The target was a transcriptional antiterminator from Chitinibacteraceae, possibly a single domain of it: MTDYSPISCELHDYLEIACMHRYPLLVERREAPDCLGVALDVFGRHGGEYLRLSTRDGVLDVRLDNLVAITPTEEQARFGRVEYRI

The starting design was a 91-residue minibinder: SRFEEEILEELEKMQEGVYERFARGEISLEEAQREAREDQREMARLVARRNEEYPEEVSEEEAFEIKERLLDMKMSFNAELKELAEEKKSQ

Computed backbone of the complex, before any changes:
Amino acid sequence: MTDYSPISCELHDYLEIACMHRYPLLVERREAPDCLGVALDVFGRHGGEYLRLSTRDGVLDVRLDNLVAITPTEEQARFGRVEYRI
Amino acid sequence: SRFEEEILEELEKMQEGVYERFARGEISLEEAQREAREDQREMARLVARRNEEYPEEVSEEEAFEIKERLLDMKMSFNAELKELAEEKKSQ
Repeated sequence: MTDYSPISCELHDYLEIACMHRYPLLVERREAPDCLGVALDVFGRHGGEYLRLSTRDGVLDVRLDNLVAITPTEEQARFGRVEYRI
Repeated sequence: SRFEEEILEELEKMQEGVYERFARGEISLEEAQREAREDQREMARLVARRNEEYPEEVSEEEAFEIKERLLDMKMSFNAELKELAEEKKSQ
């Protein structure tokens, strides 16, 4: 089990914007396929911080240190593709 | 609105305090950014509470706008902190 490594405060901001606007996101992940989902919430639990997505297959929680990038698919989104570390 | 002005002014005061402490070297850039995020979130909670308790005073649409402005203020403030950090490195 890998210890959670917090992301920067700046990178949290983009997730908060996405959740506020309910943006559909293309989410690129470490060691997992890309997924599409509507940003619902960012929250903490024992062991880390998570982005909750509403996907076609149901609710998916992605640990923030597994994010490679997020890209809102909405044309008038406030930001484009944002890279998360490594 | 008067509520919006008060909320934004309060966050601005909190940011001035963080900026001064960072400028004086009392906190690190990371600590300043963390405080800035916590301050913005506190103001956002007050907005959400006012909307929930007094929806005729602050509508859902108004609350959303104010919360978005709070986040924008925090993002701009983080940029200011990073600029000061760069100035310190060049001295």

The target's site was largely helical. It offered nonpolar surface at Cys9, Ile17 and Met20, histidines at 12 and 21, and acids at Glu10, Asp13 and Glu16, with Val42 and Glu49 on strands and Pro6 and Arg78 on loops. The binder met it with its second and third helices. All structures and binding effects here are model predictions, and experiments might show otherwise.

The first mutant combined p.Glu68Pro, p.Asp72Glu, p.Lys74Val and p.Lys82Tyr in the binder's third helix. Glu68 had lain against target Met20, hydrogen-bonded to His21 and shared target Arg78 with Asp72 in salt bridges. Lys74 had paired with target Asp13, while Lys82 had no stable partner. The set seemed to diminish predicted affinity greatly, and no reliable pose emerged. Proline may have distorted the helix, although no single mutation could be blamed.

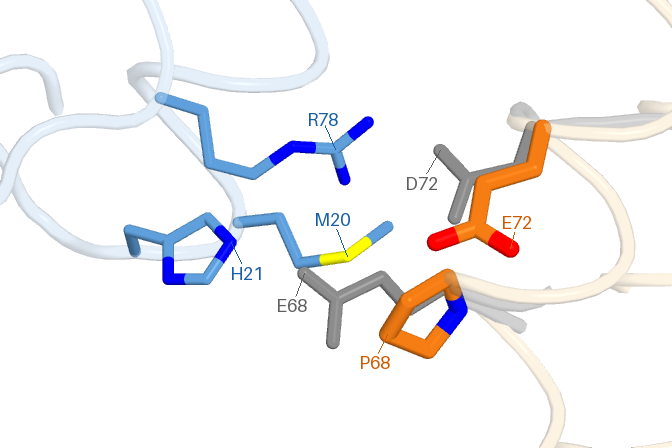
Mutations p.Glu68Pro and p.Asp72Glu, overlaid on the earlier pose near target Met20, His21 and Arg78, with old side chains gray, new ones orange and target residues blue. Only one of the repeated predictions is pictured each time, with dashes for its possible hydrogen bonds; the description keeps to bonds found in a majority of the models.

Mutation p.Arg37Glu replaced a second-helix arginine that rested on target His12 and hydrogen-bonded to it. The mutant was predicted to associate less readily than the current lead, still the starting design. Its placement was uncertain, but a shorter, negative side chain plausibly suited this acidic region poorly.

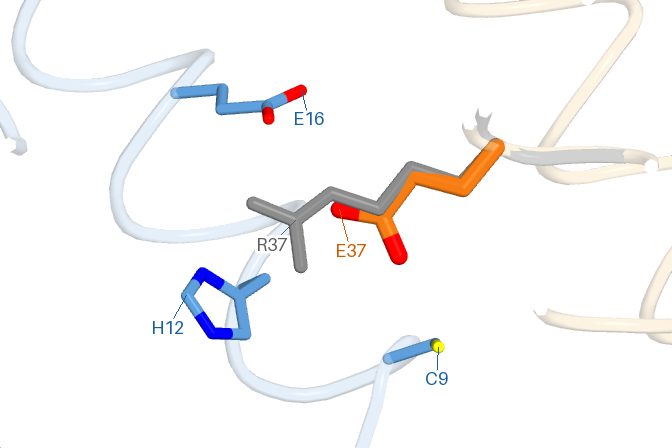
Mutation p.Arg37Glu, overlaid on the earlier pose near target Cys9, His12 and Glu16.

Mutation p.Glu68Arg reversed the charge of the residue touching target Met20, His21 and Arg78. Per the model, it probably impaired recognition. No dependable pose was found, and the likely difficulty was a positive charge facing target Arg78 where a salt bridge had been.

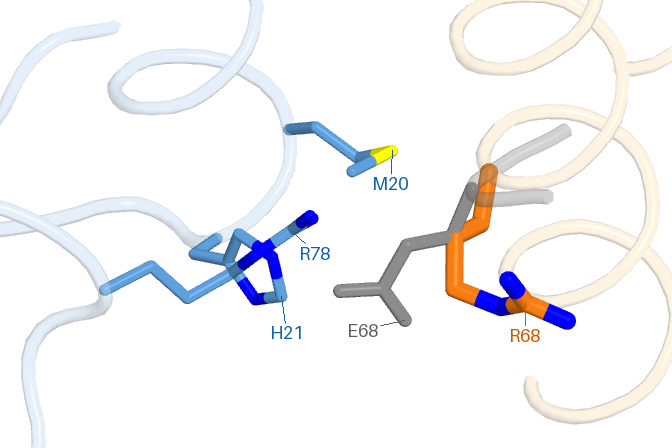
Mutation p.Glu68Arg beside target Met20, His21 and Arg78.

The binder was next altered by p.Leu71Tyr, at a leucine nestled against target Ile17. Its predicted grip was thereby much loosened, and its position became unclear. The bulky ring and its hydroxyl may not have fitted a space suited to leucine.

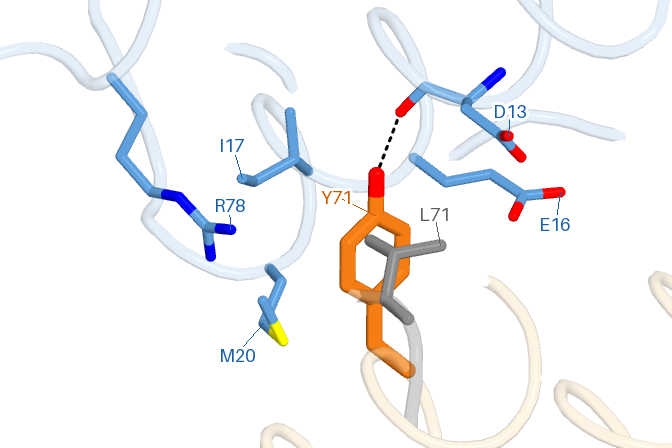
Mutation p.Leu71Tyr among target Asp13, Glu16, Ile17, Met20 and Arg78.

Mutation p.Ala44Arg lengthened a second-helix residue that had no lasting contact with the target. Computed recognition was better, and this mutant became the current lead. Arg44 formed a salt bridge with target Glu16, already a partner of binder Arg41. Binder Arg37 also gained a salt bridge to target Glu49, and binder Asn78 a hydrogen bond to Glu10. The long cationic side chain apparently reached an acid that alanine could not.

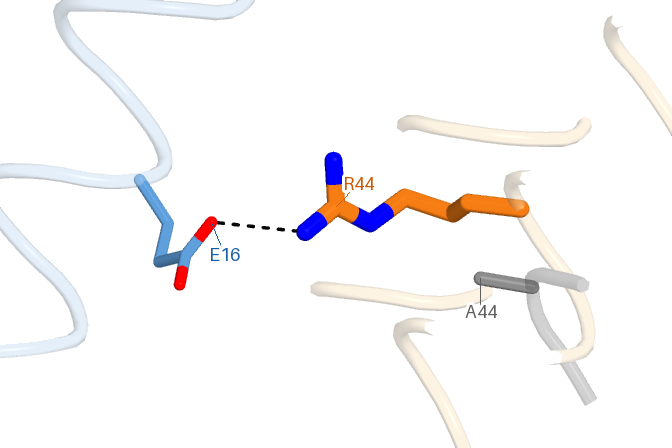
Mutation p.Ala44Arg beside target Glu16.

Mutations p.Arg44His, p.Phe64Leu, p.Glu68Asp and p.Lys74Leu came together. Arg44 and Lys74 had bridged to target Glu16 and Asp13, Phe64 had covered Met20 and His21, and Glu68 had engaged Met20, His21 and Arg78. The combination was a heavy loser for predicted binding and yielded no trustworthy pose. Loss of positive charge and loss of reach could both have contributed.

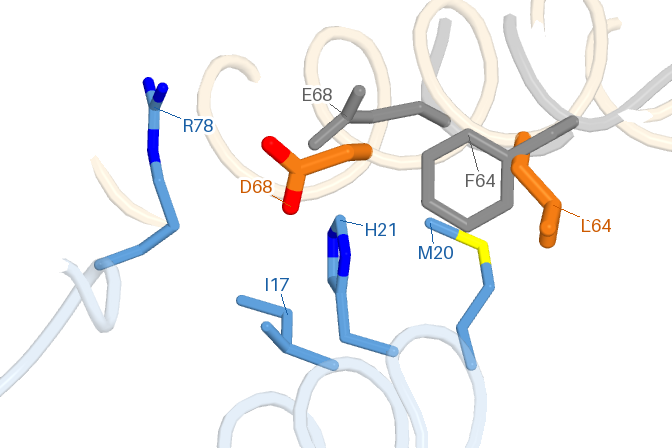
Mutations p.Glu68Asp and p.Phe64Leu near target Ile17, Met20, His21 and Arg78.

Mutation p.Met75Ile changed a third-helix residue lying across target Asp13 and Ile17. It seemed to diminish modelled affinity sharply, leaving the binding mode unresolved. Branched isoleucine may have adapted less easily than flexible methionine, at least in this sequence background.

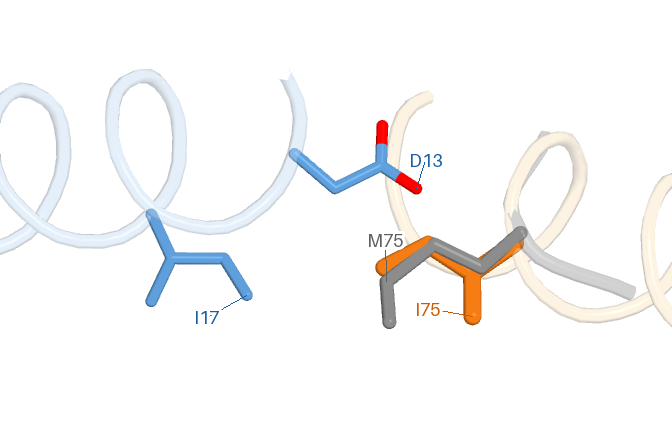
Mutation p.Met75Ile beside target Asp13 and Ile17.

Mutation p.Lys88Leu fell near the binder's C-terminus, where the lysine had no regular target partner. The mutant was expected to associate far less readily than the current lead. Leu88 found no partner either, and binder Gln33 lost its contact with target Cys9. The contacts did not explain so large an effect.

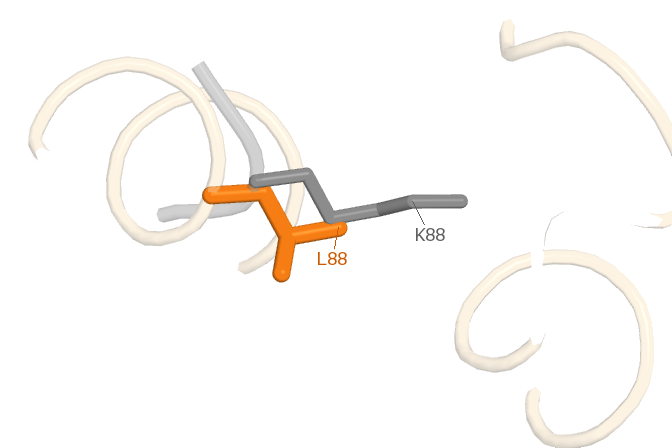
Mutation p.Lys88Leu, with no target residue close enough to draw.

Another mutant joined p.Gln15Met, p.Gln40Ser, p.Met75Ile and p.Glu80Lys. Of the old residues, only Met75 had steadily touched the target, at Asp13 and Ile17. Per the model, the set probably enhanced recognition, and all four mutations entered the current lead. Ile75 leaned on target Asp13, while the other three still made no stable contact. Since p.Met75Ile alone had fared badly, its companions evidently compensated, perhaps through helix packing or a more positive net charge, but their roles were not separated.

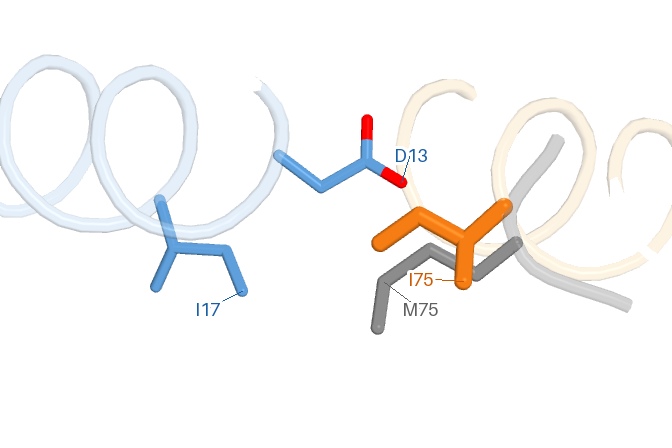
Mutation p.Met75Ile in the combined mutant, beside target Asp13 and Ile17.

The binder was then altered by p.Arg37Asn, p.Lys67Trp, p.Leu71Asp and p.Asp72Gln. Arg37 had engaged target His12 and Glu49, Lys67 had grazed Met20, Leu71 had sat against Glu16, Ile17 and Met20, and Asp72 had paired with Arg78. The computed grip was greatly loosened, with no credible pose. One suspect was the carboxylate at 71, placed between nonpolar side chains and a like charge; two salt-bridging residues had also gone.

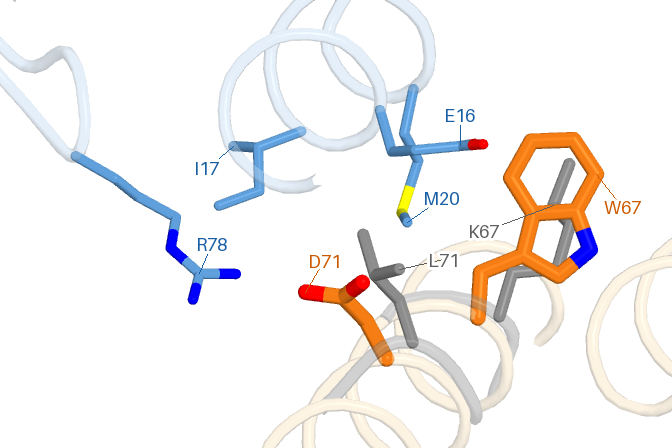
Mutations p.Leu71Asp and p.Lys67Trp, overlaid on the earlier pose near target Glu16, Ile17, Met20 and Arg78.

Mutation p.Arg44His, now alone, replaced a salt-bridge partner of target Glu16. Predicted recognition was much poorer. His44 made no steady contact, binder Arg41 also lost Glu16, and Leu71 parted from target Met20, although Lys74 picked up Glu16. Histidine, shorter and mostly uncharged, probably could not sustain the arrangement that arginine had supported.

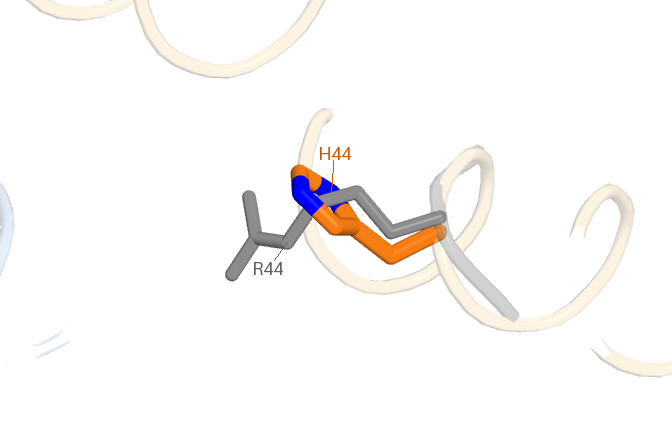
Mutation p.Arg44His, with the old binder overlaid on the new pose and no target residue close enough to draw.

Mutations p.Lys67Leu, p.Glu68Ser, p.Lys74Arg and p.Ile75Val all lay on the third helix. Lys67 had brushed target Met20, Glu68 had held Met20, His21 and Arg78, and both Lys74 and Ile75 had met Asp13. The set lost badly on predicted binding, and the complex was poorly defined. Serine's lack of charge and reach at 68 was one possible cause among several.

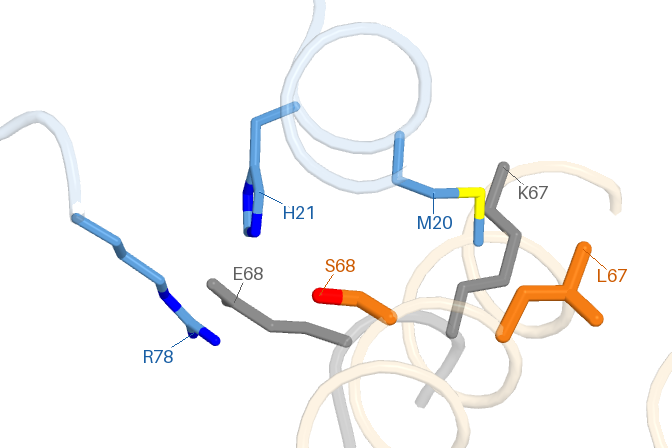
Mutations p.Glu68Ser and p.Lys67Leu near target Met20, His21 and Arg78.

A further mutant carried p.Arg37Glu, p.Arg44Lys, p.Lys67Val and p.Leu71Asp. Arg37 had contacted target His12 and Glu49, Arg44 Glu16, Lys67 the edge of Met20, and Leu71 Glu16, Ile17 and Met20. These mutations seemed to reduce predicted affinity steeply and gave no convincing pose. Two new acids facing an acidic surface probably caused repulsion, so lysine at 44 could not be judged separately.

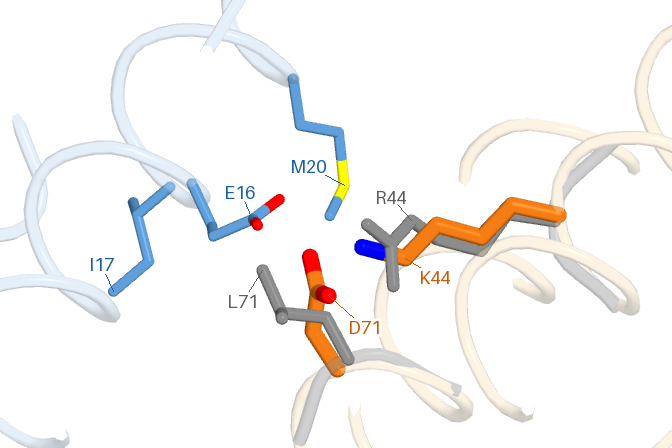
Mutations p.Leu71Asp and p.Arg44Lys, overlaid on the earlier pose near target Glu16, Ile17 and Met20.

Mutation p.Asn78Val changed a binder residue resting on target Cys9. The mutant was predicted to associate much less readily than the current lead. Val78 still touched Cys9, so the contacts left the result unexplained, though a polar amide might better suit a position near target Glu10 and Asp13.

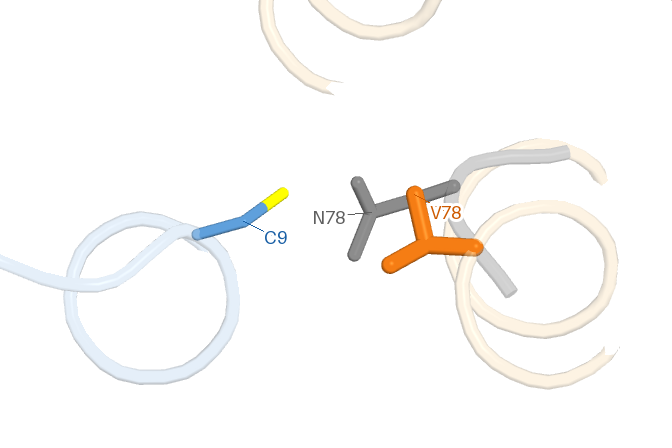
Mutation p.Asn78Val beside target Cys9.

Mutation p.Tyr54Ser removed an aromatic ring from a binder loop with no persistent target contact at that position. Per the model, it probably improved recognition, and it was carried into the current lead. Ser54 likewise had no partner, but binder Lys74 gained a salt bridge to target Glu16. The effect was presumably indirect, perhaps a small adjustment of the helices that the loop joined.

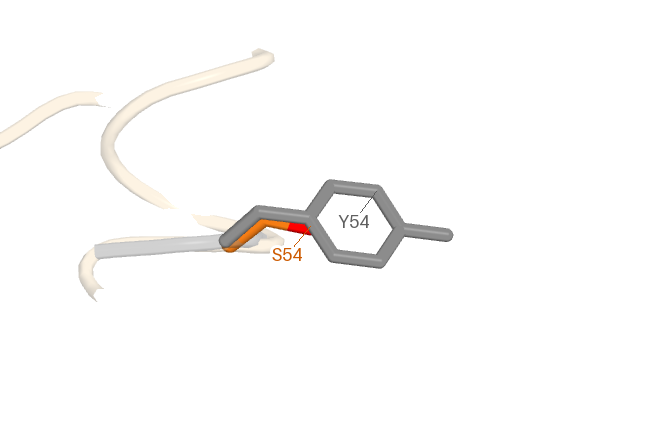
Mutation p.Tyr54Ser, with no target residue close enough to draw.

The binder was also altered by p.Gln33Asn, p.Phe64Met, p.Glu68Met and p.Leu71Met. Gln33 had touched target Cys9, Phe64 Met20 and His21, Glu68 those two and Arg78, and Leu71 Glu16, Ile17 and Met20. The modelled grip slackened greatly. Asn33 kept Cys9, Met71 extended to Asp13, and binder Asn78 gained a hydrogen bond to Asp13. However, Met64 missed His21, Met68 touched its neighbours without the hydrogen bond or salt bridge, Lys74 lost Glu16, and Ile75 lost Ile17. Flexible nonpolar contact seemed a poor substitute for specific pairing.

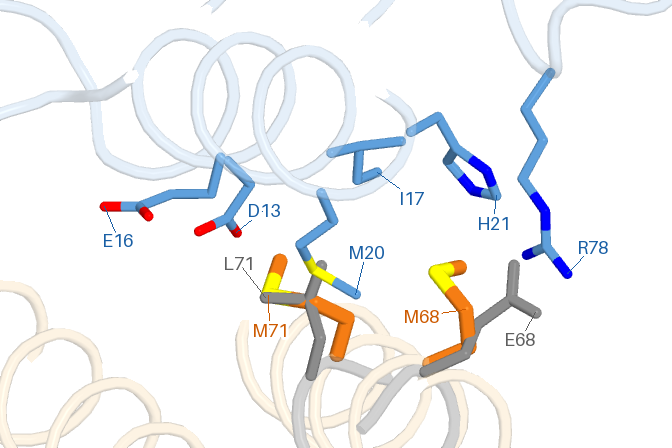
Mutations p.Leu71Met and p.Glu68Met among target Asp13, Glu16, Ile17, Met20, His21 and Arg78.

The best design overall carried p.Gln15Met, p.Gln40Ser, p.Ala44Arg, p.Tyr54Ser, p.Met75Ile and p.Glu80Lys. It was predicted to bind far better than the starting design, with a confidently modelled interface.

Its sequence was: SRFEEEILEELEKMMEGVYERFARGEISLEEAQREAREDSREMRRLVARRNEESPEEVSEEEAFEIKERLLDMKISFNAKLKELAEEKKSQ

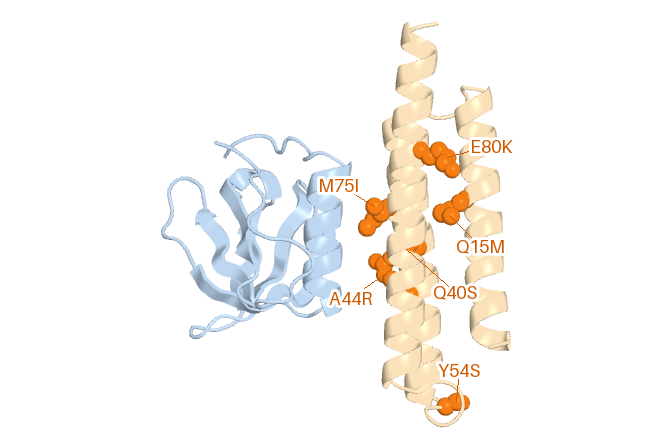
The whole final complex, with the target pale blue, the binder pale orange and side chains differing from the start as orange spheres.

The predictions favored a binder with long positive side chains along the target's acids: Arg37 at His12 and Glu49, Arg41 and Arg44 at Glu16, and Lys74 at Asp13 and Glu16. Opposite target Arg78 they favored acids, Glu68 and Asp72, with Glu68 also bonding to His21. Between these charges, binder Phe64, Leu71 and Ile75 covered the patch around target Ile17 and Met20, while Gln33 and Asn78 flanked Cys9. Several of these residues were never varied alone, and isoleucine at 75 was favored only alongside other mutations. The predictions argued against reversing the charge at 37 or 68, and against histidine at 44, tyrosine or probably an acid at 71, and valine at 78. Positions away from the interface, such as 54 and 88, could move predicted binding in either direction and could not be assumed neutral.